Scientist: How does a nanobody grip a surface that mixes greasy side chains with charges of both signs? That is the problem at this site on bacterial small ribosomal subunit protein uS19.

The target is: MARSLKKPPFVGRDVYRKLKSVLDRDSSTTGRNGFDTKSRATTILPEMIGLTIGIHNGMSFVQVFITEEMVGDKLGMYAPTRKFVKHAGDRKS

The starting nanobody is: QVQLQESGGGLVQPGGSLRLSCAASGTILNSYLMGWYRQAPGKERELVASIFYFGYTDYAESVEGRFTISRDNVKNTLYLQMNSLKPEDTAMYYCRDLYRGSWGQGTQVTVSS

The predicted pose of the binder on its target:
């Protein structure tokens, strides 16, 4: 059921400002630069395609190149924590 | 090819108002981030106002409270309402799609004393 609500995407204010700055630069054909952010809940926008965004995972900024298939996902999905350990017992079924 | 076309410029007295429009000649207004820039003679272009599709707006300090950016996503049109115009607002005004980097040809605004 792909008819879920088309909600306005959440975009952190820092991401909005940094994205505006990157896109405002006088680049020739590509705004190939990127930026770092701690805003893991930001939704990936079409405007971000082709940028490399550093996404904080609690320890460092994981550099992620944004592709079209990623649009609509949250930035944090692409920067998992380094110490993620799967324990089925922790989740209790 | 996408072209942006500005309109609504002209000569106006101080304290007057103008409404600028920017229309796309192709299907470009999928962009979330659009802006108005201006360039006075001998100066660099400056970002005057920007809008993010669901209502984030941002303004240069020199125009805040006097200018209002808006967009009509159905008509694919970006607007700049300019009130309380001052001689220092005299400039060529440009519409820009910040995702594509596209510029319009510009529309002249002249505020004469």
């Amino acid at each position: 059921m792909a008819r879920s609500l088309k909600k306005p995407p959440f975009v952190g204010r820092d991401v909005y400002r940094k994205l505006k700055s990157v896109l405002d630069r006088d680049s020739s054909t590509t705004g190939r630069n990127g930026f770092d952010t701690k805003s893991r809940a930001t939704t990936i926008l079409p405007e971000m395609i082709g940028l490399t965004i550093g996404i904080h995972n609690g320890m460092s900024f994981v550099q992620v190149f944004i592709t079209e298939e990623m649009v609509g996902d949250k930035l944090g999905m692409y920067a998992p924590t380094r110490k993620f350990v799967k324990h089925a017992g922790d989740r209790k079924s | 090819q996408v072209q942006l076309q500005e309109s609504g410029g002209g000569l106006v007295q101080p304290g007057g108002s103008l409404r600028l429009s920017c229309a796309a000649s192709g299907t470009i207004l999928n962009s979330y981030l659009m802006g108005w820039y201006r360039q006075a003679p001998g100066k660099e272009r400056e970002l005057v106002a920007s809008i993010f599709y669901f209502g984030y707006t941002d303004y240069a300090e020199s125009v805040e409270g006097r200018f209002t950016i808006s967009r009509d996503n159905v008509k694919n049109t970006l607007y700049l309402q300019m009130n309380s115009l001052k001689p220092e607002d005299t400039a060529m005004y440009y519409c820009r799609d910040l995702y594509r980097g596209s510029w319009g040809q510009g529309t002249q605004v002249t505020v004469s004393s």

Colleague: It has to cover target Y16, L23 and P46 while accommodating K20, D24 and E47. The structures and outcomes here are all model predictions, untested by experiment. Numbering is sequential along each chain, not an antibody scheme. Mutations are in the binder, and the residues they touch are the target's.

Scientist: The first round has S to V at position 31 in CDR1 and L to R at position 98 in CDR3. S31 grazes E47, and L98 rests on L23. What happens?

Colleague: The pair is predicted to impair binding, so the start remains our baseline, the best design so far. No reliable pose emerges. Arginine may be a poor partner for greasy L23, though valine could also contribute.

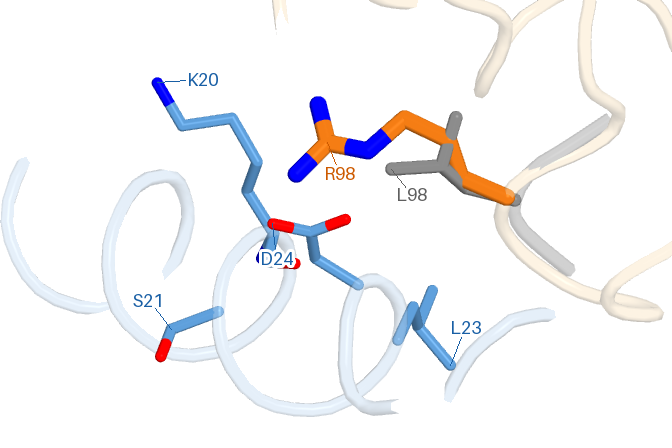
L to R at position 98, overlaid on the earlier pose near target L23 and D24, with old side chains gray, new ones orange and target residues blue. Dashes in these pictures mark polar contacts in a single prediction; some don't hold up in repeat predictions, and the text doesn't count them.

Scientist: Next come S to G at position 50, Y to K at position 56 and L to M at position 98. In CDR2, S50 hydrogen-bonds to Y16, while Y56 lies against R13 and Y16 and bonds to the V11 backbone.

Colleague: These are predicted to impair binding. The pose is uncertain, but giving up two contacts with Y16 could be costly.

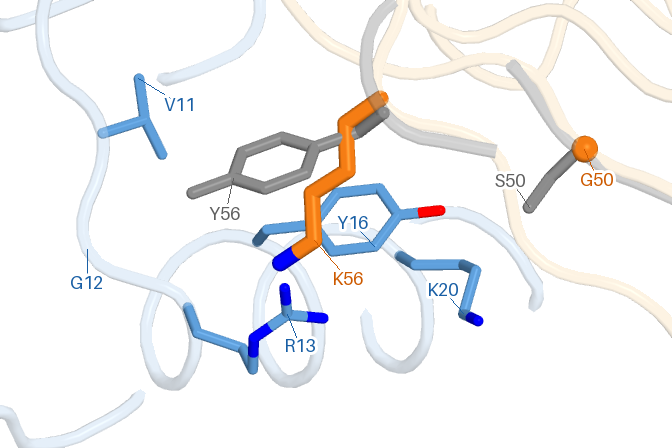
Y to K at position 56 and S to G at position 50, overlaid on the earlier pose near target V11, R13 and Y16.

Scientist: What about F to L at position 52 and R to K at position 96? F52 touches V11, Y16 and L45, and R96 forms a salt bridge and a backbone hydrogen bond with D24.

Colleague: Predicted binding is essentially unchanged, and the baseline stays. Leucine reaches the same three residues, while lysine only brushes L23 and D24. New hydrogen bonds from binder S50 and Y56 may compensate.

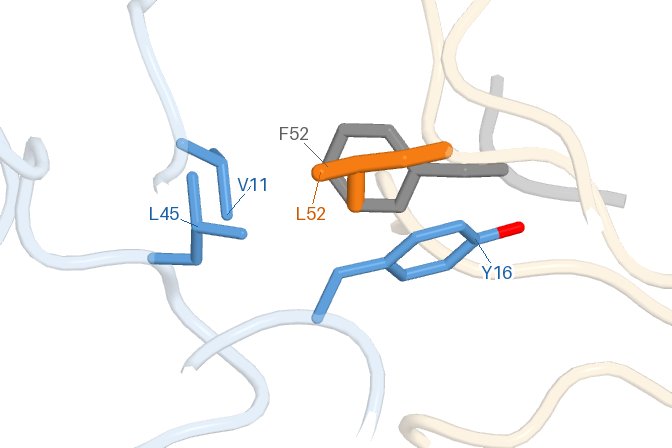
F to L at position 52, beside target V11, Y16 and L45.

Scientist: Now L to V at position 29, which has no stable contact, and L to Y at position 98, against L23.

Colleague: That is predicted to improve binding and becomes the baseline. V29 barely reaches S4. Y98 keeps L23 and adds packing and a hydrogen bond with D24, plausibly helping, though neither mutation is isolated.

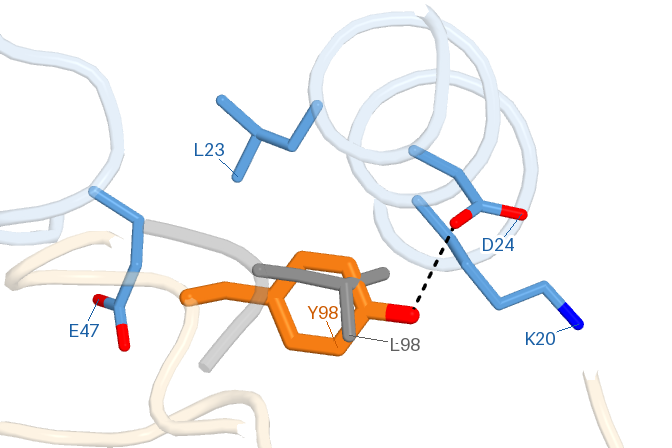
L to Y at position 98, near target L23 and D24.

Scientist: Then Y to S at position 53 and Y to L at position 98? Y53 lies on L5, P8 and P9, and Y98 has those L23 and D24 contacts.

Colleague: Together they are predicted to improve binding greatly, and both carry forward. The pose shifts. S53 hydrogen-bonds to E47, including a backbone bond, and L98 touches L23 and bonds through the backbone with target R32. A small hydroxyl side chain probably suits E47 in this closer fit.

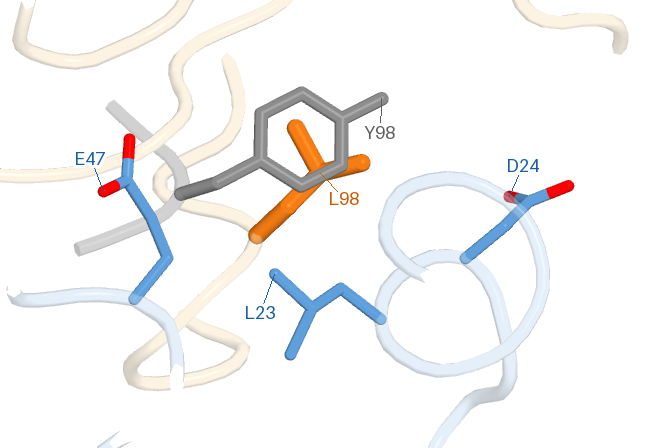
Y to L at position 98, near target L23, D24 and E47.

Scientist: Consider F to Y at position 52, Y to N at position 99 and R to L at position 100. F52 covers Y16 and L19. Y99 lies on E47 and makes hydrogen bonds involving the backbone with target R32 and I49. R100 has no lasting contact.

Colleague: The set is predicted to impair binding. Y52 gains a bond to the Y16 backbone, and L100 stays uninvolved. N99 holds E47 but loses R32 and I49, and binder L33 lets go of E47. Those losses likely outweigh the gain.

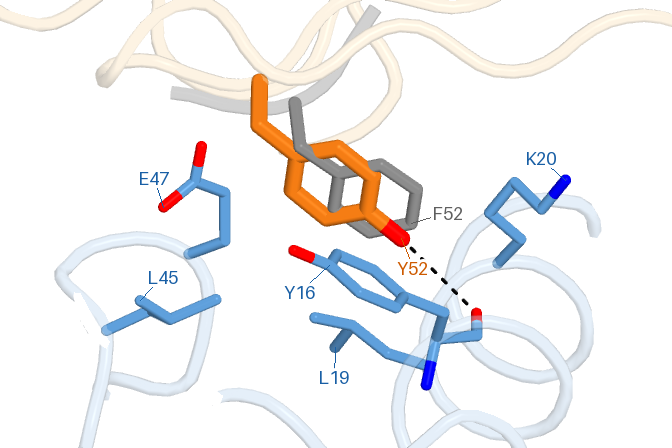
F to Y at position 52, among target Y16, L19 and E47.

Scientist: And S to Q at position 50 with Y to M at position 56? S50 now just skims K20, and Y56 sits against Y16.

Colleague: They are predicted to impair binding severely. M56 still meets Y16 and Q50 grazes D24, but the pose moves. Binder Y37 loses its bond to D24, and binder L33 and L47 leave K20. Glutamine may need more room than serine.

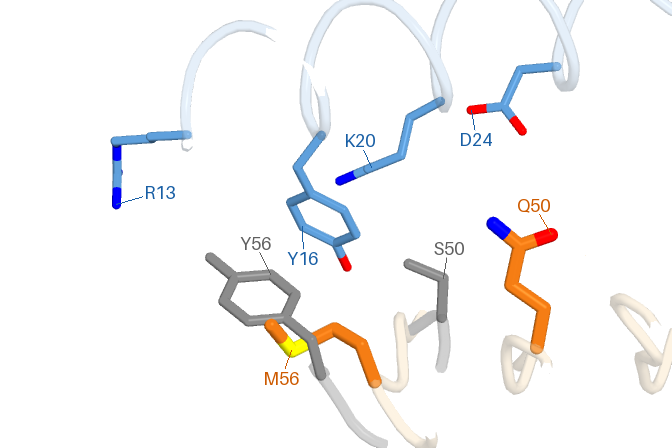
Y to M at position 56 and S to Q at position 50, near target Y16, K20 and D24.

Scientist: Take Y to F at position 32, L to Q at position 98 and Y to I at position 99. Binder Y32 covers P46 and E47, L98 meets L23 and R32, and Y99 touches R32, E47 and I49.

Colleague: This round is predicted to impair binding sharply, leaving no trustworthy pose. Removing two tyrosine hydroxyls and putting an amide against L23 could each matter.

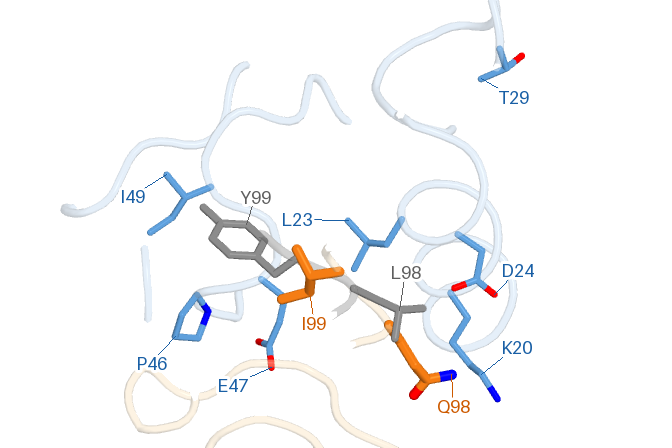
Y to I at position 99 and L to Q at position 98, near target L23, E47 and I49.

Scientist: How about S to Y at position 31 and R to D at position 96? S31 brushes P46 and E47. R96 pairs with D24 and D26, although positive target R32 is close.

Colleague: The mutations are predicted to impair binding heavily. No dependable pose forms, but aspartate would face two acids, so repulsion is a reasonable guess.

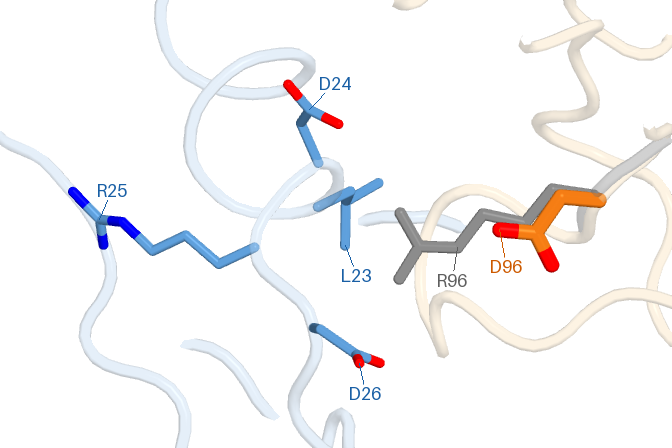
R to D at position 96, overlaid on the earlier pose near target D24 and D26.

Scientist: Next are I to L at position 28, L to A at position 33 and F to N at position 54. I28 has no steady partner. L33 touches K20, L23 and E47, with a backbone bond to E47. F54 covers P9, V11, Y16 and L45.

Colleague: All three enter the baseline, as they are predicted to improve binding substantially. L28 remains uninvolved, A33 keeps its hold on E47, and N54 hydrogen-bonds to Y16 while touching L45. Binder F52 and D58 now press against K20. Smaller side chains may let the surfaces settle together, though the credit can't be divided.

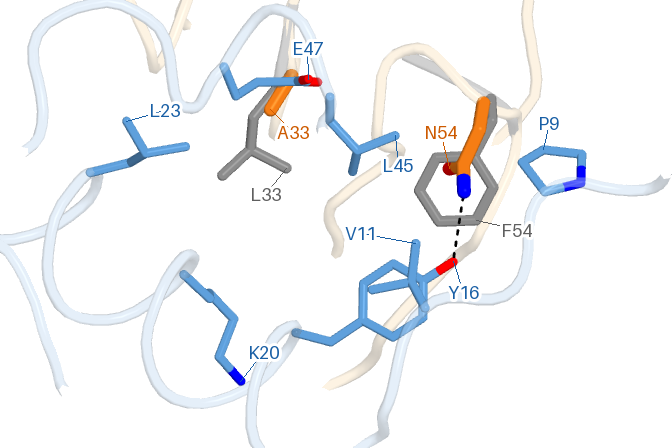
F to N at position 54 and L to A at position 33, near target Y16, K20, L45 and E47.

Scientist: What of S to T at position 53 and D to E at position 58? S53 touches P46 and bonds to E47, and D58 forms a salt bridge with K20.

Colleague: They are predicted to impair binding markedly. Both new residues preserve those interactions, so the contacts don't explain it.

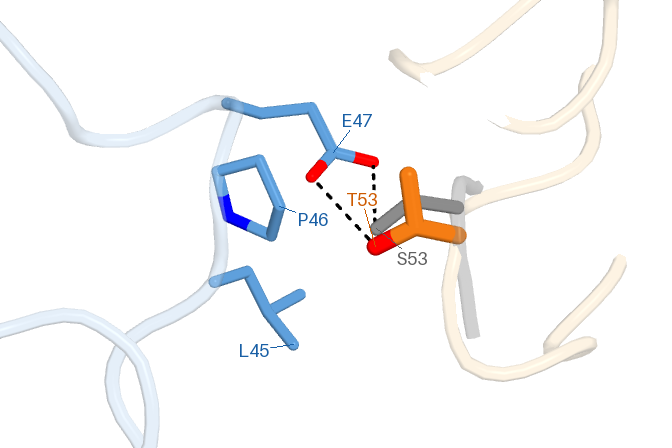
S to T at position 53, beside target P46 and E47.

Scientist: Then F to Y at position 52, N to D at position 54 and Y to F at position 99. F52 spans Y16, L19 and K20, N54 bonds to Y16, and Y99 still meets R32, E47 and I49.

Colleague: These are predicted to impair binding badly. In a shifted pose, Y52 keeps only Y16, D54 loses the hydrogen bond, and F99 moves onto Y16, L19 and L23. Without its hydroxyl, that ring may favor the greasy patch.

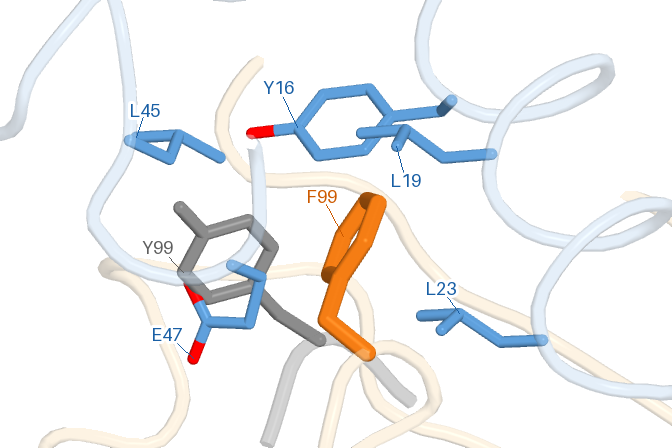
Y to F at position 99, with the old binder overlaid on the new pose, near target Y16, L19 and L23.

Scientist: Suppose we make V to L at position 29, S to Y at position 53 and N to F at position 54. V29 has no regular contact, while S53 and N54 bond to E47 and Y16.

Colleague: The trio is predicted to impair binding strongly, with no clear pose. All three are starting residues, so their fit probably depends on neighbors such as binder position 33, now alanine.

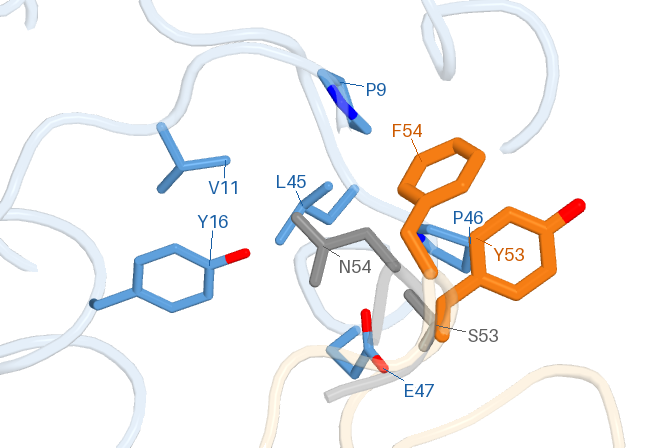
S to Y at position 53 and N to F at position 54, near target Y16, L45 and E47.

Scientist: And Y to F at position 32, S to R at position 50 and Y to H at position 56? The old residues cover P46 and E47, skim K20 and touch Y16, respectively.

Colleague: That combination is predicted to impair binding considerably. F32 and H56 keep their partners, and R50 gains a salt bridge with D24. However, binder Y37 loses D24 and binder L47 loses K20, so a long residue at 50 may again displace framework contacts.

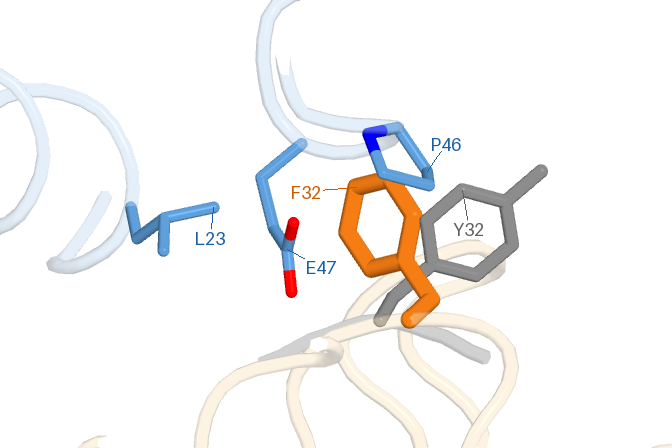
Y to F at position 32, beside target L23, P46 and E47.

Scientist: Now Y to R at position 32, D to A at position 58 and L to Q at position 98. Y32 lies on P46 and E47, D58 pairs with K20, and L98 touches L23.

Colleague: They are predicted to impair binding severely. Q98 still reaches L23, but the arginine hardly meets P46 and E47, A58 loses the salt bridge, and binder Y99 loses its contacts. Weakening several anchors probably adds up.

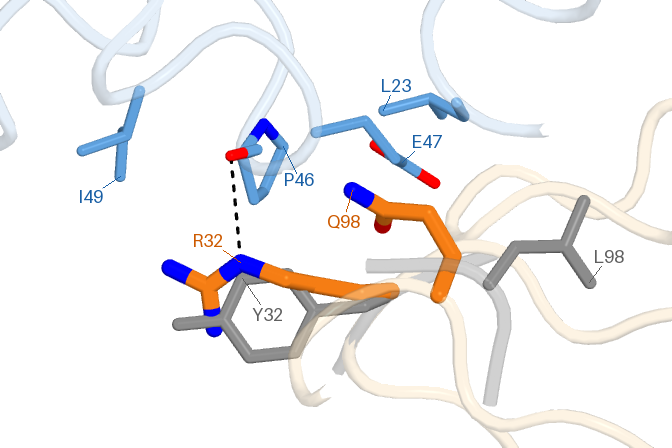
Y to R at position 32 and L to Q at position 98, near target L23, P46 and E47.

Scientist: What about Y to I at position 32 and Y to N at position 99? Both tyrosines touch E47; Y32 also meets P46, and Y99 meets R32 and I49.

Colleague: The pair is predicted to impair binding. I32 only grazes E47, N99 holds E47 alone, and binder A33 loses its backbone bond there. The smaller residues seemingly lack the tyrosines' reach.

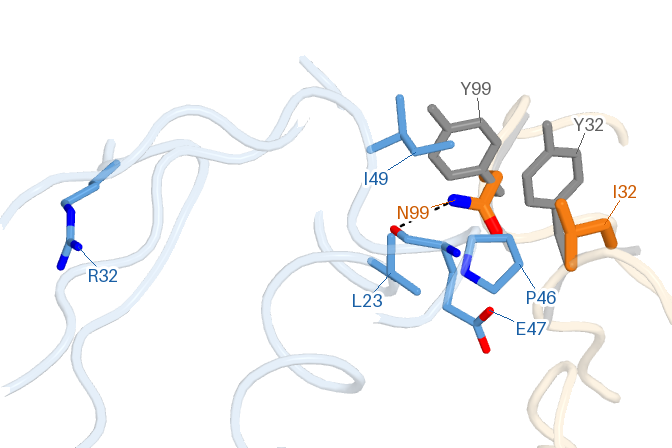
Y to N at position 99 and Y to I at position 32, near target R32, P46, E47 and I49.

Scientist: Which design comes out best?

Colleague: The baseline carrying L28, V29, A33, S53 and N54. It has a confidently modelled interface and is predicted to bind far better than the start.

Its sequence is: QVQLQESGGGLVQPGGSLRLSCAASGTLVNSYAMGWYRQAPGKERELVASIFSNGYTDYAESVEGRFTISRDNVKNTLYLQMNSLKPEDTAMYYCRDLYRGSWGQGTQVTVSS

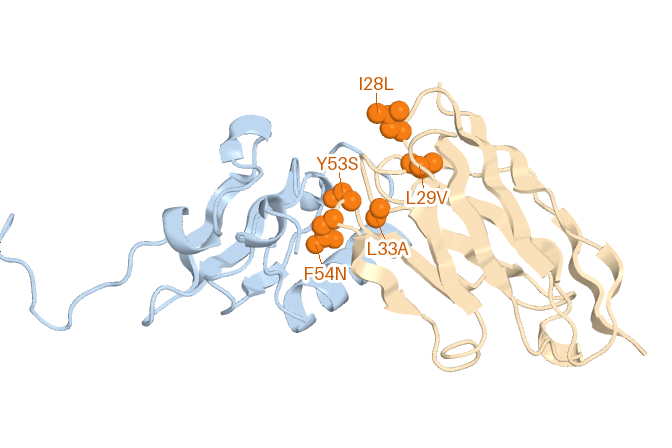
The final complex, with the target pale blue, the binder pale orange and side chains that differ from the start as orange spheres.

Scientist: So what does this target want?

Colleague: Around target P46 and E47, the predictions favor tyrosines at binder positions 32 and 99, with small A33 and S53 supplying hydrogen bonds. Target Y16 suits nonpolar F52, aromatic Y56 and a neutral hydrogen-bonding N54. Target K20 takes acidic D58 and framework L47, L23 takes hydrophobic L98, and D24 takes Y37 and basic R96.

The predictions disfavor long side chains at 50, an acid at 96, glutamine at 98 and replacing those tyrosines, although each was tried only alongside other mutations. Even conservative swaps that keep their contacts can lower predicted binding.